Minibinder variants against a barstar domain-containing protein

The target is a barstar (barnase inhibitor) domain-containing protein from Bacillota.

Target sequence, possibly one domain of the protein: MKISYYDNNEIEYNEFGVLNIDRVYCLDFNNFSNDDWSVLADIYRKLPNQIILDNMEQQMWFGTEGGSEFYLWSSVEPSGLQIVGHLREHDWKHWEKLFHEKIERFPFLDT

Starting binder sequence: HLLTEGEIQRNLWILLRAKREIKLRPVDEAVEYFAEVIESFLRALEPDEEEARQMRELLEELRRSRSKAEILDVHERLKEVIYRVMRRKRV

Predicted complex (target, then binder):
Amino acid sequence: MKISYYDNNEIEYNEFGVLNIDRVYCLDFNNFSNDDWSVLADIYRKLPNQIILDNMEQQMWFGTEGGSEFYLWSSVEPSGLQIVGHLREHDWKHWEKLFHEKIERFPFLDT
Amino acid sequence: HLLTEGEIQRNLWILLRAKREIKLRPVDEAVEYFAEVIESFLRALEPDEEEARQMRELLEELRRSRSKAEILDVHERLKEVIYRVMRRKRV
């Protein structure tokens, strides 16, 4: 099954190799079983550098927005799972690769 | 019972979907739809006595609502109660 996503900004690295990430993975949450939600939560814990805070709305990795130079967070949105952050190229490519390997199983909205 | 991270994310998505459905539906249909959402939370979240009382008061206010603005106000206040329940029950 092919992963469906779109980027809200063009992916550009500044001169220091930092990427501004704003991506939506078009997961079809209407068709998520309870198992799918549990698996998604397991996936978050298996991705690099998870930060656990008392924020139920967002899952976080690497750091916090406004508190760190580098950060990545996810948010459940009506259109899918939004991923927003600022990361060095190698950190993003590593996180992205692992994430893509783990989410192929989920239902995606048709493009 | 305590809530897993997955159950929390599912509940957050249900709140988001409800807000969208309230905006899309005629007022009377939005009231009926959202009332079932509140009742479903009352059954599934197992709120404590005070939390349940607040949710039932919101349900009564919802059933008296005559405009989208009133329904959306109930939604925002329900969200605050749901967050409090889930924070207390988080694994």

All structures and outcomes here are computed predictions, plausible but not checked by experiment.

1. The first round makes the edit R10V in the binder's first helix, where Arg10 hydrogen-bonds to target Asn34 and lies against target Trp37. The variant is predicted to bind far worse, so the starting design stays. The model cannot place it reliably on the target, which leaves no new contacts to inspect. Losing the arginine's contacts could contribute, as could fitting a beta-branched side chain into this part of the helix.

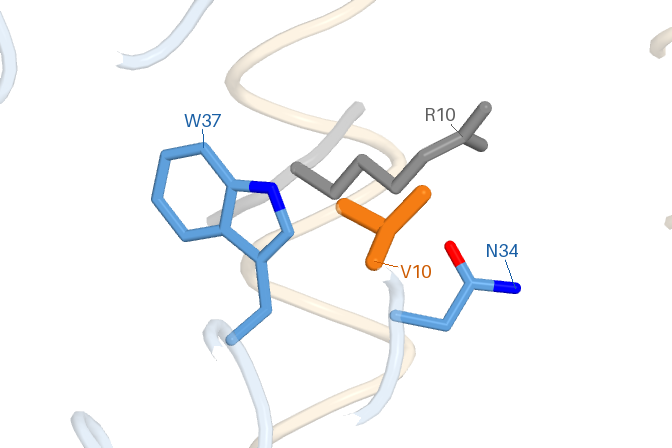
R10V beside target Asn34 and Trp37, with the old side chain in gray, the new one in orange and target residues in blue. Here and below, any dashes link polar atoms that lie close in one sampled model; only those that persist from model to model count as bonds in the text.

2. R90Y changes a loop residue near the binder's C-terminus that forms a salt bridge with target Asp54 and rests on target Met56. The modelled interaction gets weaker, and the edit is dropped. Tyrosine only grazes Met56, while binder Glu5 loses its contact with target Ala41 and its hydrogen bond to target Gln59. The salt bridge is gone too, though the trouble may be a bulky ring that fits poorly and shifts the binder.

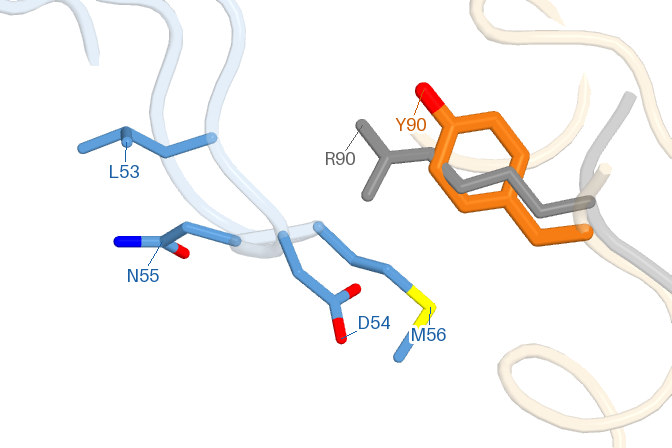
R90Y with target Leu53, Asp54, Asn55 and Met56.

3. L12V shortens a first-helix side chain that leans on target Glu57. This is expected to help, and the variant becomes the best design so far. Val12 meets target Val76 instead, and Lys79 in the binder's fourth helix gains a salt bridge with Glu57. The likely benefit is better pairing, hydrocarbon with hydrocarbon and charge with charge. Binder Glu5 loses the same contacts as in round 2, so they appear dispensable.

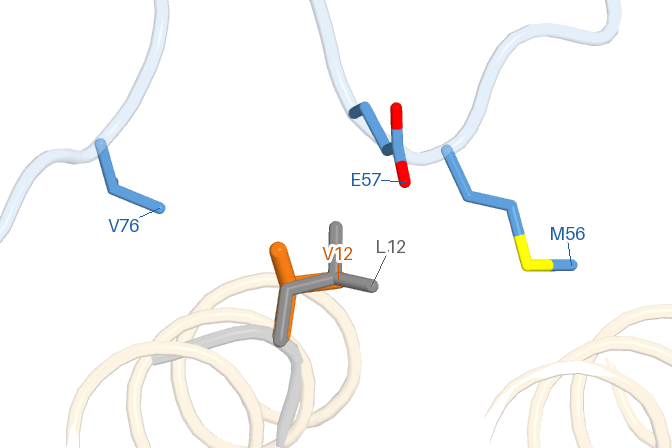
L12V among target Met56, Glu57 and Val76.

4. On top of L12V, R17V replaces a first-helix arginine that hydrogen-bonds to target Asn30. The result is predicted to bind better and is carried forward. Val17 sits against target Pro78, and binder Trp13 gains a hydrogen bond to the backbone of target Glu77. A compact nonpolar group on the proline ring probably offers more than a hydrogen bond from a long, flexible side chain.

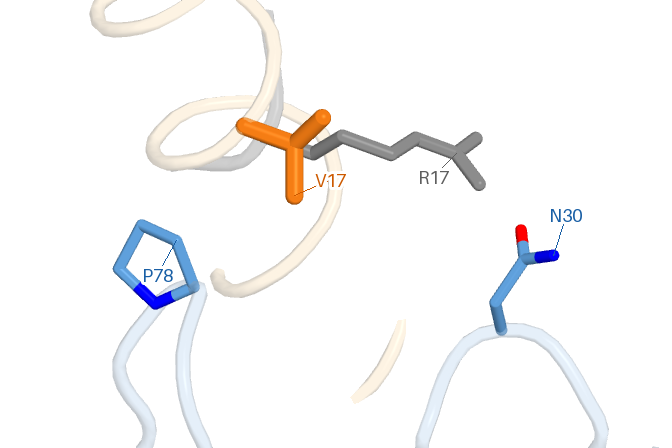
R17V near target Asn30 and Pro78.

5. L16N puts a polar amide in place of a first-helix leucine that touches target Val76 and Pro78. The modelled interaction gets stronger, so the best design so far now carries L12V, R17V and L16N. Asn16 hydrogen-bonds to the backbone of Val76, and binder Trp13, Arg87 and Arg90 gain packing against target Glu77, Asp54 and Met56, respectively. Satisfying a backbone group on the target's strand may help both helices settle into place.

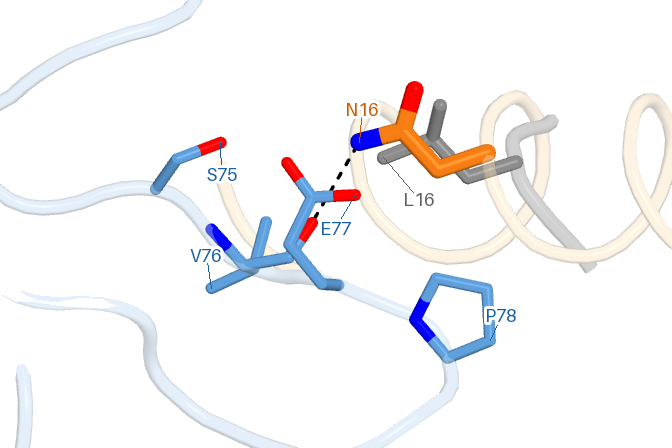
L16N alongside target Ser75, Val76, Glu77 and Pro78.

6. W13Y swaps aromatic rings in the first helix. Binder Trp13 contacts target Phe29, Asn30, Trp37, Val76 and Glu77, and hydrogen-bonds to the Glu77 backbone. Predicted binding is about the same, and tryptophan stays. Tyr13 keeps most of that packing and hydrogen-bonds to Asn30 instead, which suggests that another large ring with a polar group can do the same job.

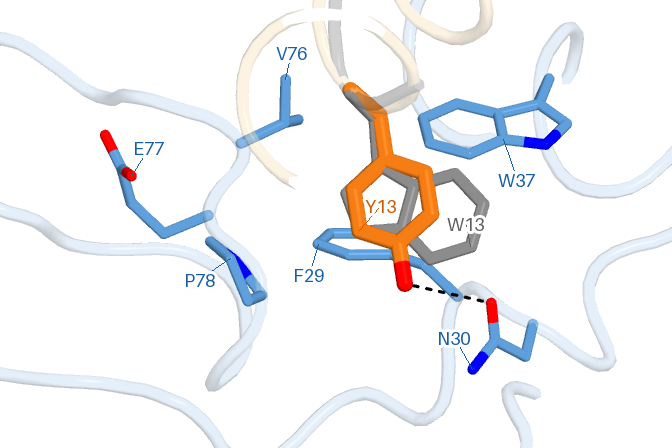
W13Y surrounded by target Phe29, Asn30, Trp37, Val76, Glu77 and Pro78.

7. R10F returns to binder Arg10, which in the best design so far touches target Trp37 but no longer bonds to target Asn34. The two designs are about level by the score, so the edit is not kept. Phe10 also lies against Trp37, where an aromatic ring seems to add nothing over the arginine.

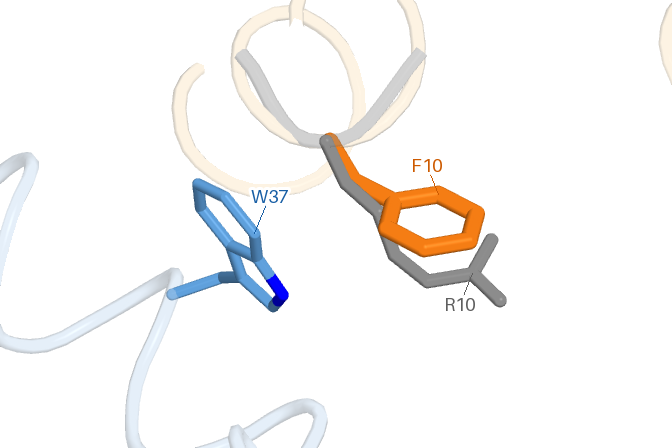
R10F next to target Trp37.

8. R10E reverses the charge of the same binder residue beside target Trp37. The modelled interaction hardly changes, and Arg10 remains. Glutamate keeps the Trp37 contact, presumably through its methylene groups, so the sign of the charge appears unimportant here.

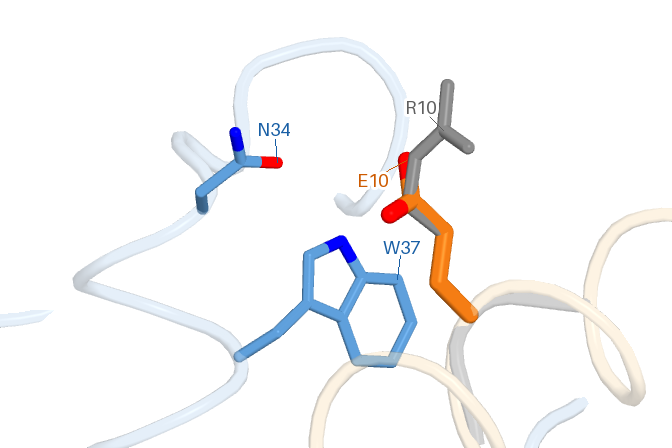
R10E with target Asn34 and Trp37.

9. K79N replaces the fourth-helix lysine that has formed a salt bridge with target Glu57 since round 3. The edit is expected neither to help nor to hurt, and is left out. Asn79 makes no lasting contact with the target. Salt bridges near solvent often contribute little, and this one may not be the main reason for the gain from L12V.

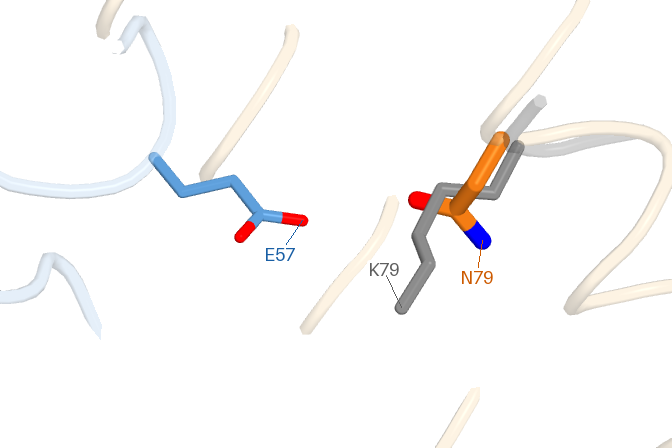
K79N and target Glu57.

10. V12M lengthens the binder side chain that meets target Val76. The variant is predicted to bind about as well, and Val12 is retained. Met12 reaches target Met56 and Glu57 instead, so touching Val76 from here is not essential. Its nonpolar contact with Met56 may compensate, something the original leucine lacks.

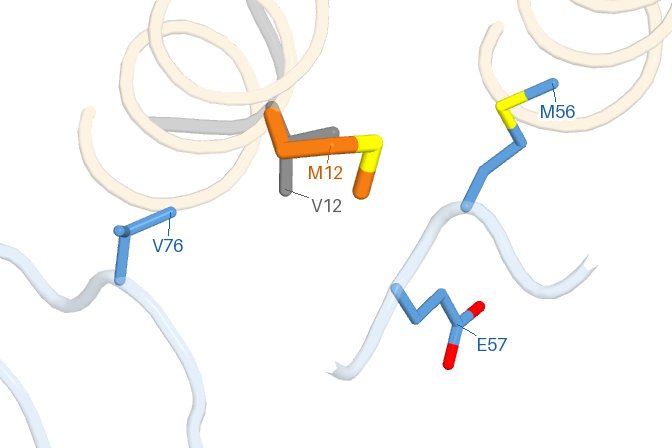
V12M among target Met56, Glu57 and Val76.

11. N16S shortens the binder residue that hydrogen-bonds to the backbone of target Val76. By the score it is roughly a tie, and Asn16 stays. Serine hydrogen-bonds to target Glu77, the next residue on the strand. The position seems to suit a small polar side chain, with some freedom in its partner.

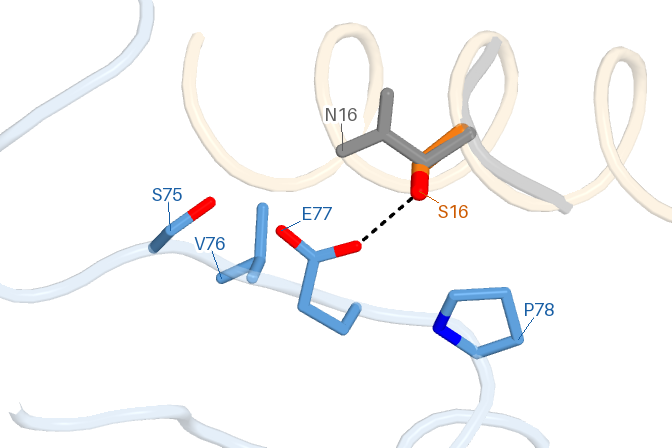
N16S alongside target Ser75, Val76, Glu77 and Pro78.

12. Farther along the first helix, R20N alters an arginine resting on target Pro78. There is little change in predicted binding, and the edit is not adopted. Asn20 still touches the proline, so this contact apparently needs neither a long side chain nor a positive charge.

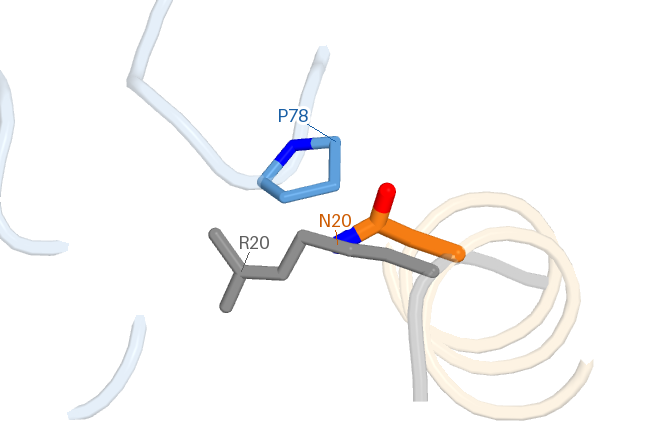
R20N next to target Pro78.

13. R10A trims binder Arg10, the neighbour of target Trp37, to a methyl group. The modelled interaction holds steady, and the best design so far is unchanged. Even alanine reaches Trp37. Since phenylalanine, glutamate and alanine are all tolerated, the large loss in round 1 may reflect valine's branching at this spot or a more fragile starting design. The contacts do not settle which.

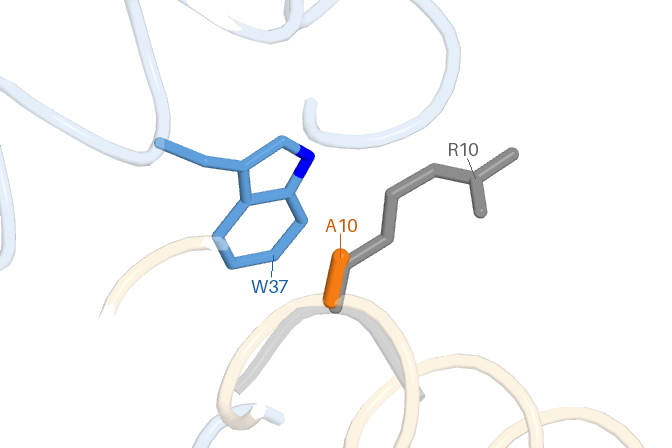
R10A beside target Trp37.

14. V17L enlarges the binder's nonpolar side chain on target Pro78. This version is predicted to bind much as before, and Val17 is kept. Leucine covers the same proline, consistent with nonpolar character mattering more here than exact shape.

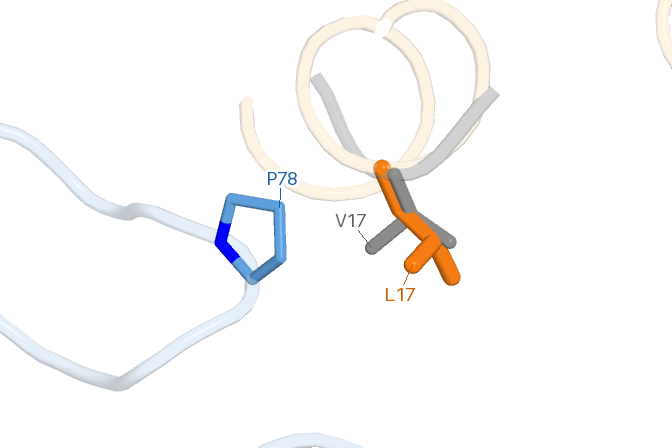
V17L with target Pro78.

15. W13S removes the binder ring that spans target Phe29, Asn30, Trp37, Val76 and Glu77. The variant is inferior by the score, so Trp13 stays. Ser13 touches only Trp37 and Val76 and lacks the hydrogen bond to the Glu77 backbone, while binder Arg87 loses its packing against target Asp54. Given that tyrosine is tolerated, serine is probably too small to cover this broad patch.

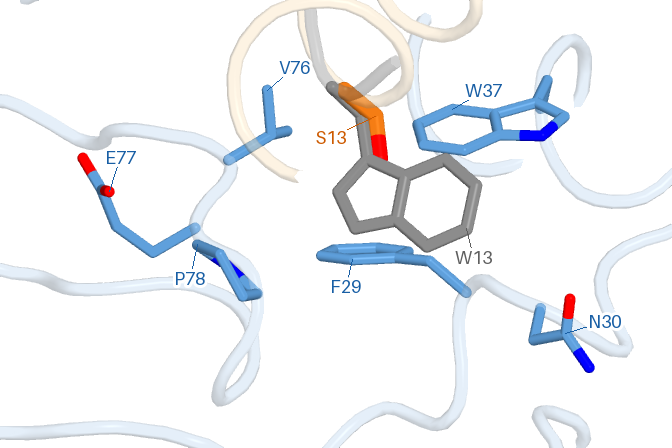
W13S surrounded by target Phe29, Asn30, Trp37, Val76, Glu77 and Pro78.

16. R90A cuts back the binder's loop arginine, which pairs with target Asp54 and lies on target Met56. No real change in binding is expected, and Arg90 remains. Ala90 has no persistent target contact, but binder Glu5 gains a salt bridge with target Arg45, and binder Gln9 gains a hydrogen bond to the Met56 backbone. These may offset the loss. The result also hints that the cost in round 2 comes from tyrosine itself, although the two edits are made in different designs.

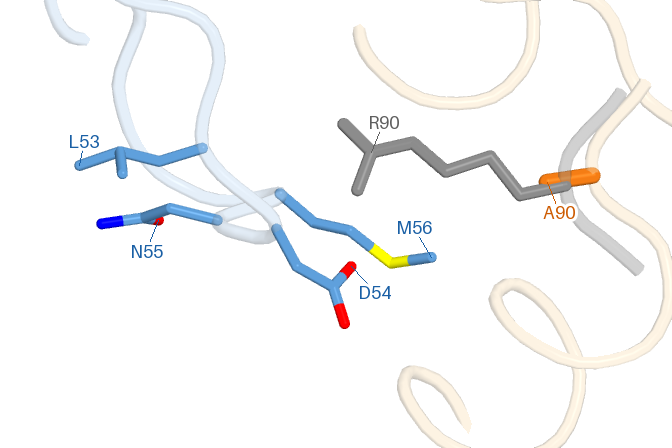
R90A with target Leu53, Asp54, Asn55 and Met56.

The best design overall is the one from round 5, combining L12V, L16N and R17V. It is predicted to bind far better than the starting design, and its interface is modelled with confidence.

Final binder sequence: HLLTEGEIQRNVWILNVAKREIKLRPVDEAVEYFAEVIESFLRALEPDEEEARQMRELLEELRRSRSKAEILDVHERLKEVIYRVMRRKRV

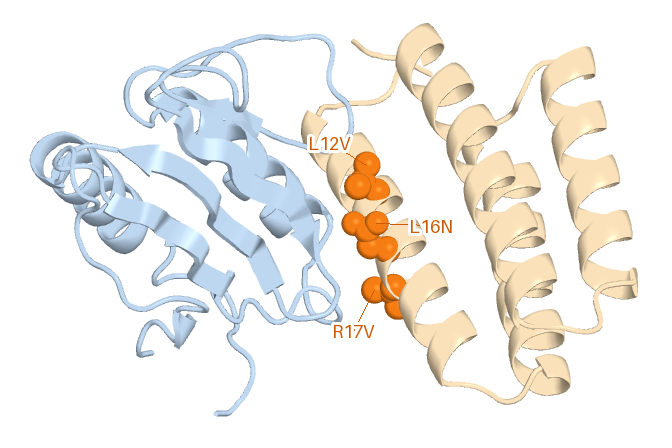
The whole final complex, with the target in pale blue, the binder in pale orange and the side chains changed by L12V, L16N and R17V as orange spheres.

The predictions favor a binder whose first helix covers target Trp37 and the stretch from Val76 to Pro78. Binder position 13 calls for a large aromatic side chain, either tryptophan or tyrosine. Position 16 does best with a small polar residue, asparagine or serine, that can hydrogen-bond to the target's strand. Position 17 prefers valine or leucine against target Pro78, and position 12 suits valine or methionine, each of which finds a nonpolar partner.

Around this core, binder Ile8, Tyr83 and Arg87 gather on target Met56, and binder Gln9 meets target Trp37 and Tyr44. None of these binder residues is varied, so their importance is inferred from contacts alone. The charges at binder positions 10, 20, 79 and 90 can each be removed singly from the final design with little predicted effect. The choices to avoid are serine at 13 and a return to leucine at 12 or 16 or to arginine at 17. Valine at 10 and tyrosine at 90 are also disfavored, at least in the starting design.